Mutating a nanobody against a formate dehydrogenase subunit

The starting design is a nanobody that rests its three binding loops (CDRs) and part of its framework against a mostly helical patch of its target, the formate dehydrogenase F4B subunit from Rhodobacterales. All structures and binding effects here are computed, and none has been tested experimentally.

Target sequence: MMALIEALVADHPDALSPLGAGLMTAAHLGIAHDSRSFARKFGLAHALVLRECTLLAHEHDLLTVESRGDKSQRLFYQLSDTGRATVERACDDTDTNAHLSAAGSAKEYAS

Starting design: QVQLQESGGGLVQAGGSLRLSCTTSGRTSSIFEISWFRQAPGEEREFVGAIVLKNDFTYYADSVKGRFTISRDNAKNTFYLQMNSLKTEDTAVYYCAARLPGRYSDGLGGDYWGQGTQVTVSS

The two are predicted to dock like this:
Amino acid sequence: MMALIEALVADHPDALSPLGAGLMTAAHLGIAHDSRSFARKFGLAHALVLRECTLLAHEHDLLTVESRGDKSQRLFYQLSDTGRATVERACDDTDTNAHLSAAGSAKEYAS
Amino acid sequence: QVQLQESGGGLVQAGGSLRLSCTTSGRTSSIFEISWFRQAPGEEREFVGAIVLKNDFTYYADSVKGRFTISRDNAKNTFYLQMNSLKTEDTAVYYCAARLPGRYSDGLGGDYWGQGTQVTVSS
């Protein structure tokens, strides 16, 4: 989880804070798909998480808001197509780096 | 280059209602979000609620949700905080703030702030 968050922030320093990257990573890993659950699991104020969700969804198009709870303000969201591609690329970068550390990746570059 | 001015503060009895206004001027077309904050004496500034201007999406601190409502005048640069079922702990100076779109932000805050309006809730 931390390696993916670090890769996301490094790849997108103008669009992603550590909190934003954490939201995307948690969605990718199935840890949280709503703002209240994320806030509870990571000990954050729900309003802070809501603000970051709206930034990711409406400024950066990295989340898609699917619905809002009737009374709870809870946002239900998924990665957008752009968000999914962004996370998948960062996953490939972390796998490539781990492969290079294991010294077993020369064939992949030669292909 | 955005100016904000709050108005509508005053004294109100507990259980009562009050409506605050925030008027924005200057380069207002770039504002992403209008937020309300409050600060009681000796306390840190506390987030109250916000409205995202692109789609009028609203959200609130848990302490005020269900009692406070943010709205906007469709034709004007004016935003409202409707405060119902007021409690003595709602006593504070209330600020509106504007946040512009841009790069990374690591907290709840704003790029431009009003001077504040006092709300006092008596028991």

Numbering runs sequentially along each chain, without an antibody scheme, and residues are the binder's unless marked as the target's. Target R51 sits at the center, salt-bridged to E33 in CDR1 and surrounded by Y59 in CDR2 and R99 and L108 in CDR3. F32 lies against target L55 and E59, while F57 covers target T54, R68 and L75. Each design is compared with its parent, the best design so far.

Design 1 carries F32->Y/P101->R/S105->T and is flagged for a predicted affinity gain. Residue 32 gives up packing on target L55 but keeps target E59, and as tyrosine it hydrogen-bonds to the backbone of target T54. In CDR3, R101 packs on target E59, which proline only grazed, plausibly helped by their opposite charges. T105 makes no lasting contact, and Y104 picks up target L55. All three mutations carry forward, sharing the credit.

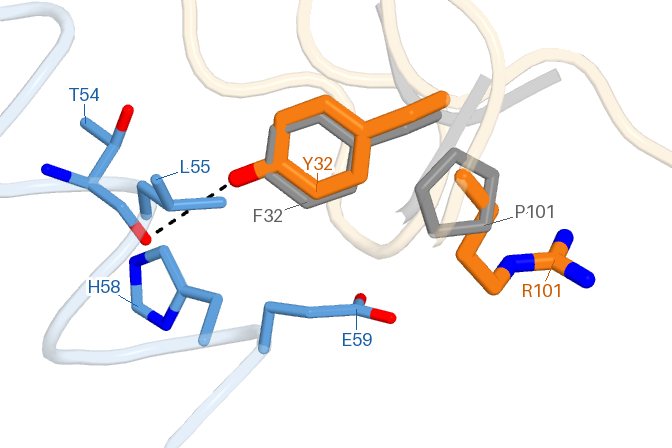
F32->Y and P101->R, with old side chains in gray, new ones in orange, and target T54, L55, H58 and E59 in blue. Dashes in these pictures mark polar contacts in a single prediction; the discussion ignores those that don't recur across predictions.

Following F57->Y/T105->G in design 2, the complex is predicted to be far less stable. No reliable pose emerges. The added hydroxyl may fit poorly where F57 packs on target T54, R68 and L75, or glycine may loosen CDR3, even though T105 has no contact to lose.

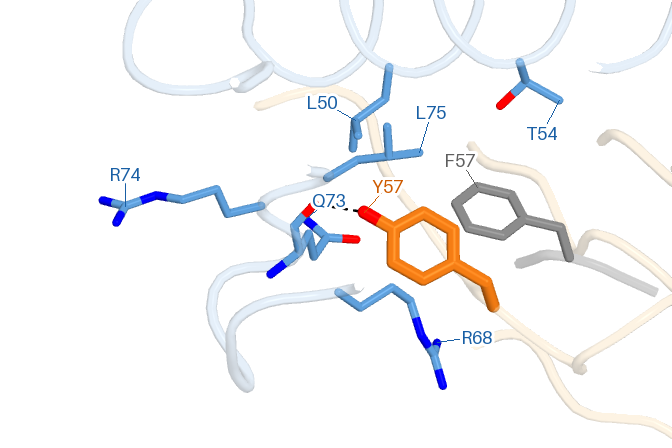
F57->Y among target L50, T54, R68, Q73 and L75.

Consider design 3, R99->K/L108->F, which is expected to worsen binding. R99 packs on target R51 despite their shared positive charge, whereas lysine only brushes target R51 and L55. Flat arginine head groups can stack, which may be why keeping the charge is not enough. F108 meets target A47, L48 and R51 just as leucine does, so its bulk finds no new partner.

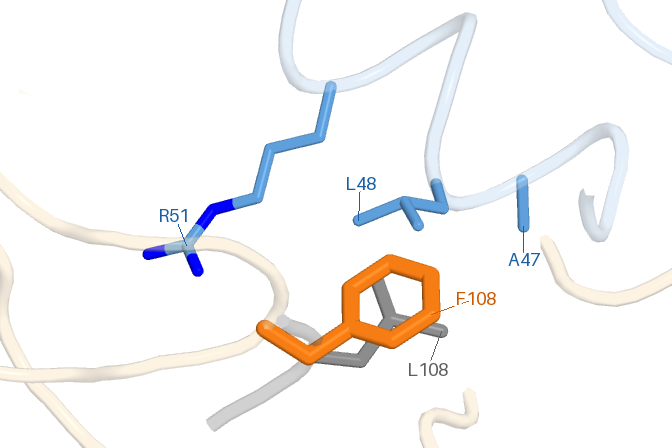
L108->F beside target A47, L48 and R51.

Design 4, Y59->M/R99->I, is flagged for a large predicted affinity loss. The binder cannot be placed with confidence. In the parent, Y59 lies across target A47, L50 and R51, and R99 also leans on that arginine. Both replacements are hydrophobic but neither is flat, suggesting that a greasy surface alone is insufficient.

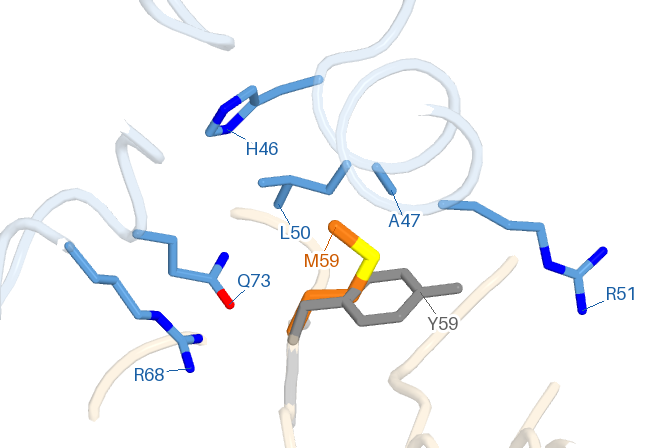
Y59->M overlaid on the parent's pose, near target A47, L50 and R51.

After Y32->S/Y59->F/Y104->F in design 5, the modeled complex is less stable. S32 hydrogen-bonds to target E59 but loses the bond to target T54. F59 keeps target L50 and R51 but not A47. Lacking a hydroxyl, F104 loses the hydrogen bonds to target S17 and E52 and packs only on the former. The pose shifts, costing K54, R99 and L108 some packing, so the damage is probably distributed.

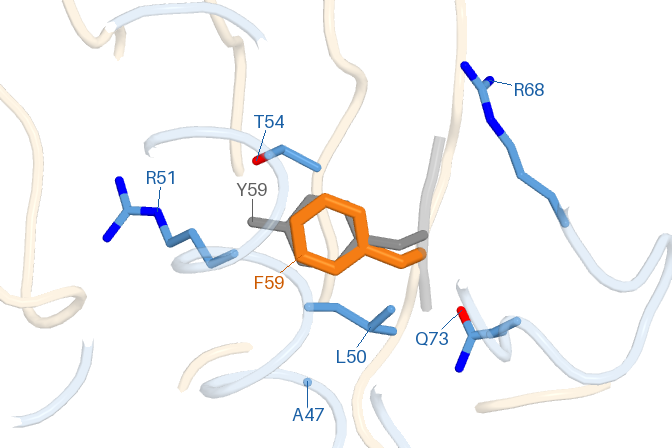
Y59->F near target A47, L50, R51 and Q73.

Take design 6, Y59->Q/R99->W/R101->A, which is predicted to bind far worse. Its pose is unresolved. Glutamine removes the ring lying on target L50 and R51, tryptophan puts rigid bulk beside target R51, and alanine deletes the charge next to target E59. Any of these could contribute.

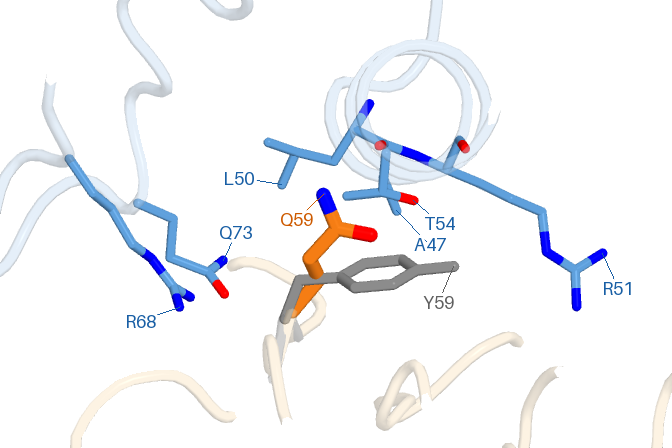
Y59->Q overlaid on the parent's pose, near target A47, L50 and R51.

For R99->S/Y104->E in design 7, the prediction flags a large loss of affinity. No dependable binding arrangement appears. Serine is probably too short to replace arginine against target R51. Y104 contacts target S17, E52 and L55, and glutamate there would trade aromatic packing for a negative charge near the acidic target E52.

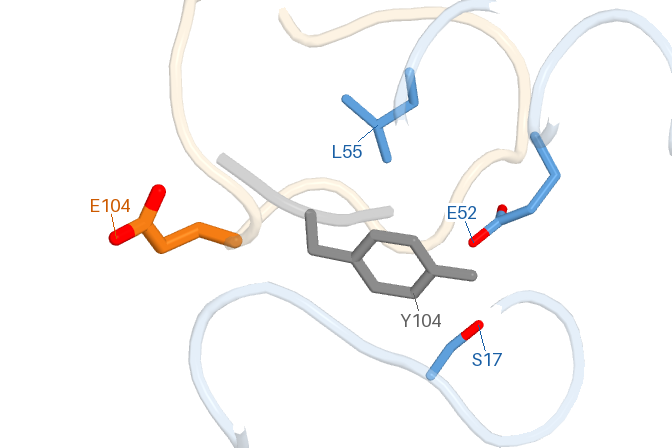
Y104->E overlaid on the parent's pose, with target S17, E52 and L55.

Following R99->W/G109->W in design 8, the computed complex is much less stable. Its geometry is uncertain. The parent holds target R51 with both the side chain of R99 and a backbone hydrogen bond from G109, and two large indole rings may overcrowd that part of CDR3.

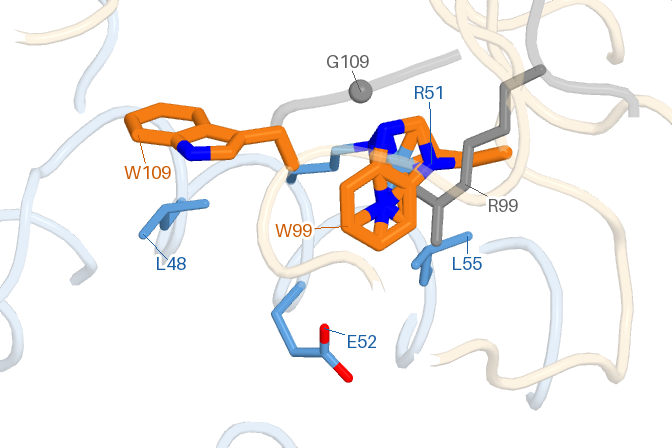
R99->W and G109->W with target L48, R51, E52 and L55.

Consider V52->N/N55->Y in design 9, which is expected to weaken binding greatly. In the parent's CDR2, V52 only grazes target T54, while N55 hydrogen-bonds to target H58. Tyrosine may not fit there, or a polar residue at 52 may unsettle the loop. Without a trustworthy pose, these modest contacts do not explain the size of the drop.

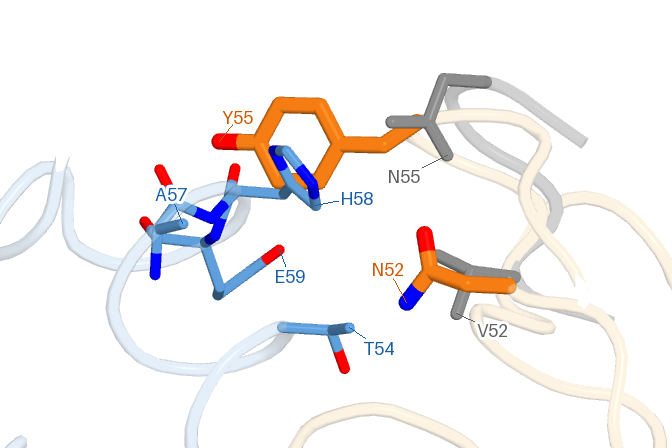
V52->N and N55->Y overlaid on the parent's pose, near target T54 and H58.

Design 10, S35->Y/R99->F, is flagged for a steep fall in predicted affinity. The binder finds no convincing placement. S35 has no regular target contact, but that need not mean there is room for tyrosine. Phenylalanine at 99 offers target R51 a flat face, yet lacks arginine's reach and hydrogen-bond donors.

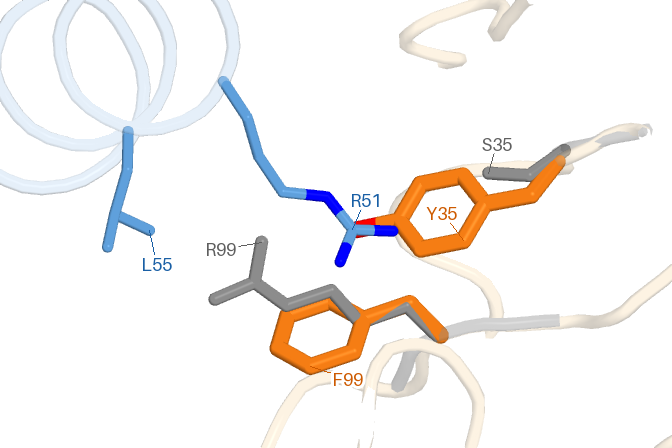
S35->Y and R99->F overlaid on the parent's pose, with target R51 and L55.

With Y32->T/T58->N/Y59->H in design 11, the complex is predicted to be far less stable. The new contacts cannot be read reliably. T58 bonds to target R68 through its backbone, which asparagine could in principle preserve. Suspicion therefore falls more on shrinking the tyrosines that cover target E59 and target A47, L50 and R51.

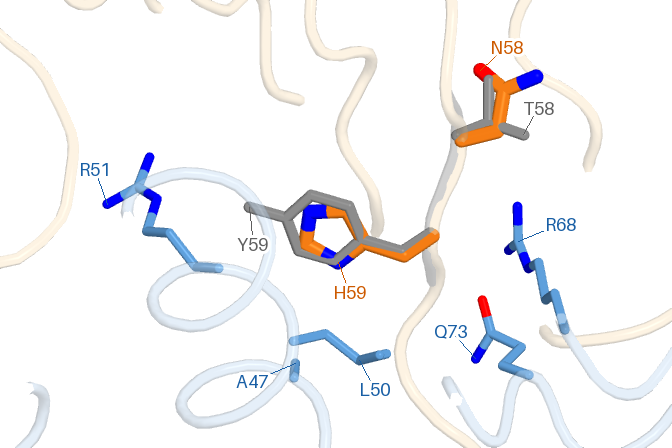
T58->N and Y59->H overlaid on the parent's pose, near target L50, R51 and R68.

Take E33->Y/L108->F in design 12, which is modeled as binding much worse. No clear pose survives. Tyrosine cannot make the salt bridge that E33 forms with target R51. Because design 3 keeps a pose with F108, losing the glutamate is the likelier cause, though it is not tested alone.

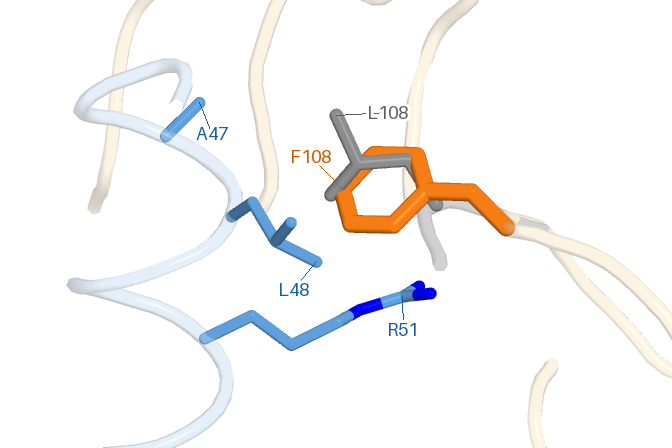
L108->F overlaid on the parent's pose, beside target A47, L48 and R51.

Design 13, D56->G/G109->S, registers as roughly neutral for predicted affinity. Residue 56 has no lasting target contact in either form. S109 loses glycine's backbone hydrogen bond to target R51, and the pose shifts so that K54 no longer packs on target H58, nor K65 on target Q73. The contacts do not show why this costs so little. The parent stays.

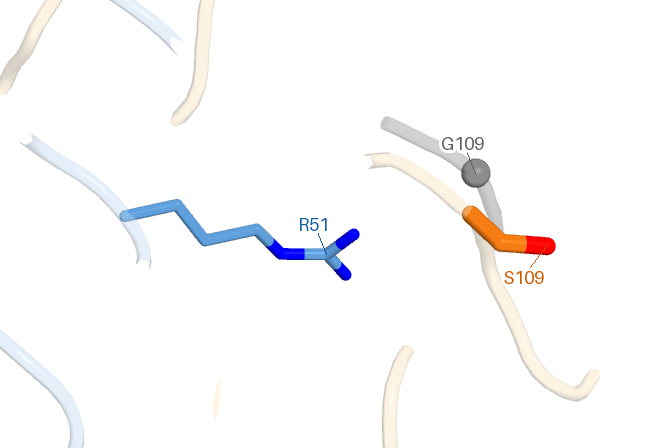
G109->S beside target R51.

Following E33->W/R99->W/G107->E in design 14, the modeled complex is far less stable. Its pose is poorly defined. All three original residues hold target R51, through a salt bridge, packing and a backbone hydrogen bond respectively. A new acid at 107 apparently cannot offset two tryptophans around that arginine.

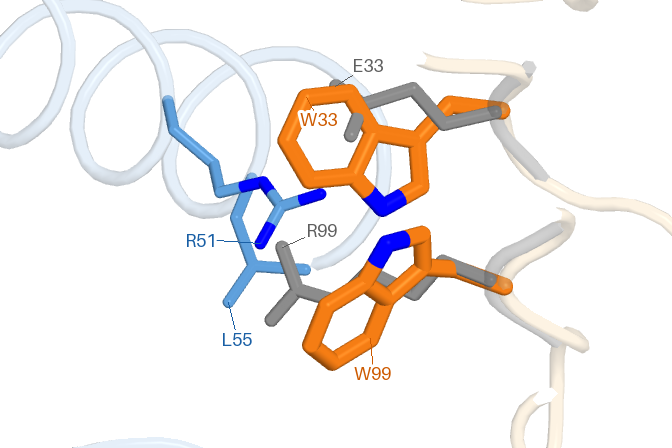
E33->W and R99->W overlaid on the parent's pose, with target R51 and L55.

Consider design 15, Y32->E/T58->W/Y59->Q, which is predicted to worsen binding sharply. It yields no credible pose. Glutamate at 32 may repel target E59, tryptophan adds bulk where the backbone bonds to target R68, and glutamine again removes the ring covering target L50 and R51.

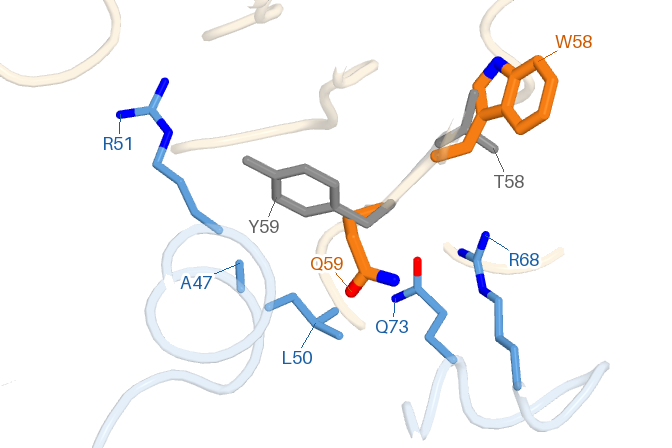
T58->W and Y59->Q overlaid on the parent's pose, near target L50, R51 and R68.

Design 16, L100->A/R103->G, is flagged for a predicted affinity gain. Neither CDR3 residue steadily touches the target in the parent, and their replacements only skim target E59. The pose shifts, however: Y32 now packs on target H58 and hydrogen-bonds to target E59, and E33 hydrogen-bonds to target T54, while K54 and N55 release target H58. Trimming the loop may let the binder settle differently. This becomes the parent.

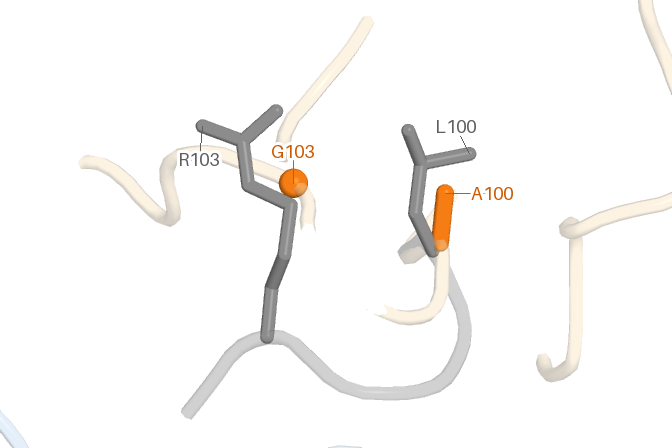
L100->A and R103->G, with the old binder overlaid on the new pose.

After N55->D/D106->H in design 17, the computed complex is more stable. N55 has no steady partner in the parent, whereas D55 makes a backbone hydrogen bond to target R68, whose positive charge may also favor an acid nearby. Residue 106 stays off the target, but Y104 gains a backbone hydrogen bond to target E59, perhaps because a less negative CDR3 approaches it more easily. Both mutations carry forward.

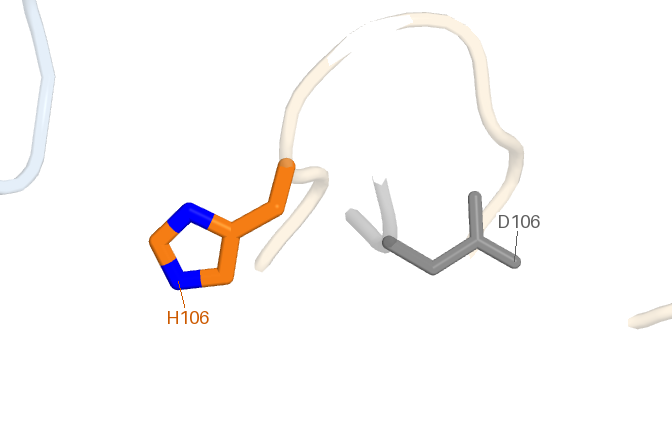
D106->H, with no target residue close enough to be drawn.

For Y59->H/T105->I in design 18, the prediction flags a large affinity loss. H59 packs on target T54 instead of tyrosine's partners, target L50, R51 and Q73. Isoleucine lacks threonine's hydroxyl, and residue 105 trades its hydrogen bond to target E59 for packing on target S17. In the shifted pose, Y32 and E33 find new packing but lose their hydrogen bonds to target E59 and T54, apparently a poor exchange.

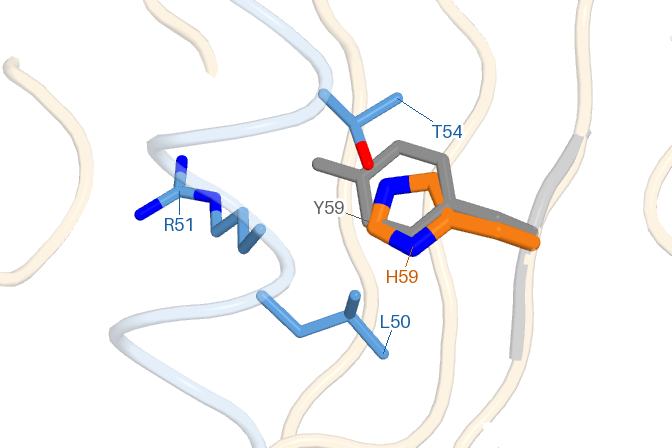
Y59->H near target L50, R51 and T54, with the old binder overlaid on the new pose.

The best design overall is design 17, carrying F32->Y/N55->D/L100->A/P101->R/R103->G/S105->T/D106->H. It is predicted to bind far better than the starting design, with moderate confidence in the modeled interface.

Final sequence: QVQLQESGGGLVQAGGSLRLSCTTSGRTSSIYEISWFRQAPGEEREFVGAIVLKDDFTYYADSVKGRFTISRDNAKNTFYLQMNSLKTEDTAVYYCAARARGGYTHGLGGDYWGQGTQVTVSS

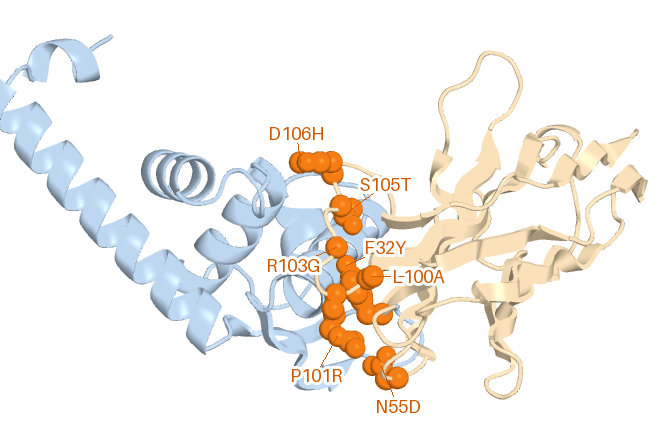
The whole final complex, with the target in pale blue, the binder in pale orange and the mutated side chains as orange spheres.

Against this target, the predictions favor a binder that encloses target R51. In the final design, F47 and Y59 pack on it, S35 and the backbones of L108 and G109 hydrogen-bond to it, and R99 bonds to its backbone. They favor keeping tyrosine at 59, arginine at 99 despite the like charge, glutamate at 33 as a polar partner for target R51 or T54, and phenylalanine at 57 against target L50, R68, Q73 and L75. Around that core, they favor hydrogen-bond donors toward target E59, as Y32 and T105 provide, aspartate at 55 near target R68, and small residues at 100 and 103.

Every design changes several residues, so each preference is an inference. With that caution, the predictions argue against crowding target R51 with new aromatic rings, removing the tyrosine at 32 or 59, and placing acids opposite target E52 or E59.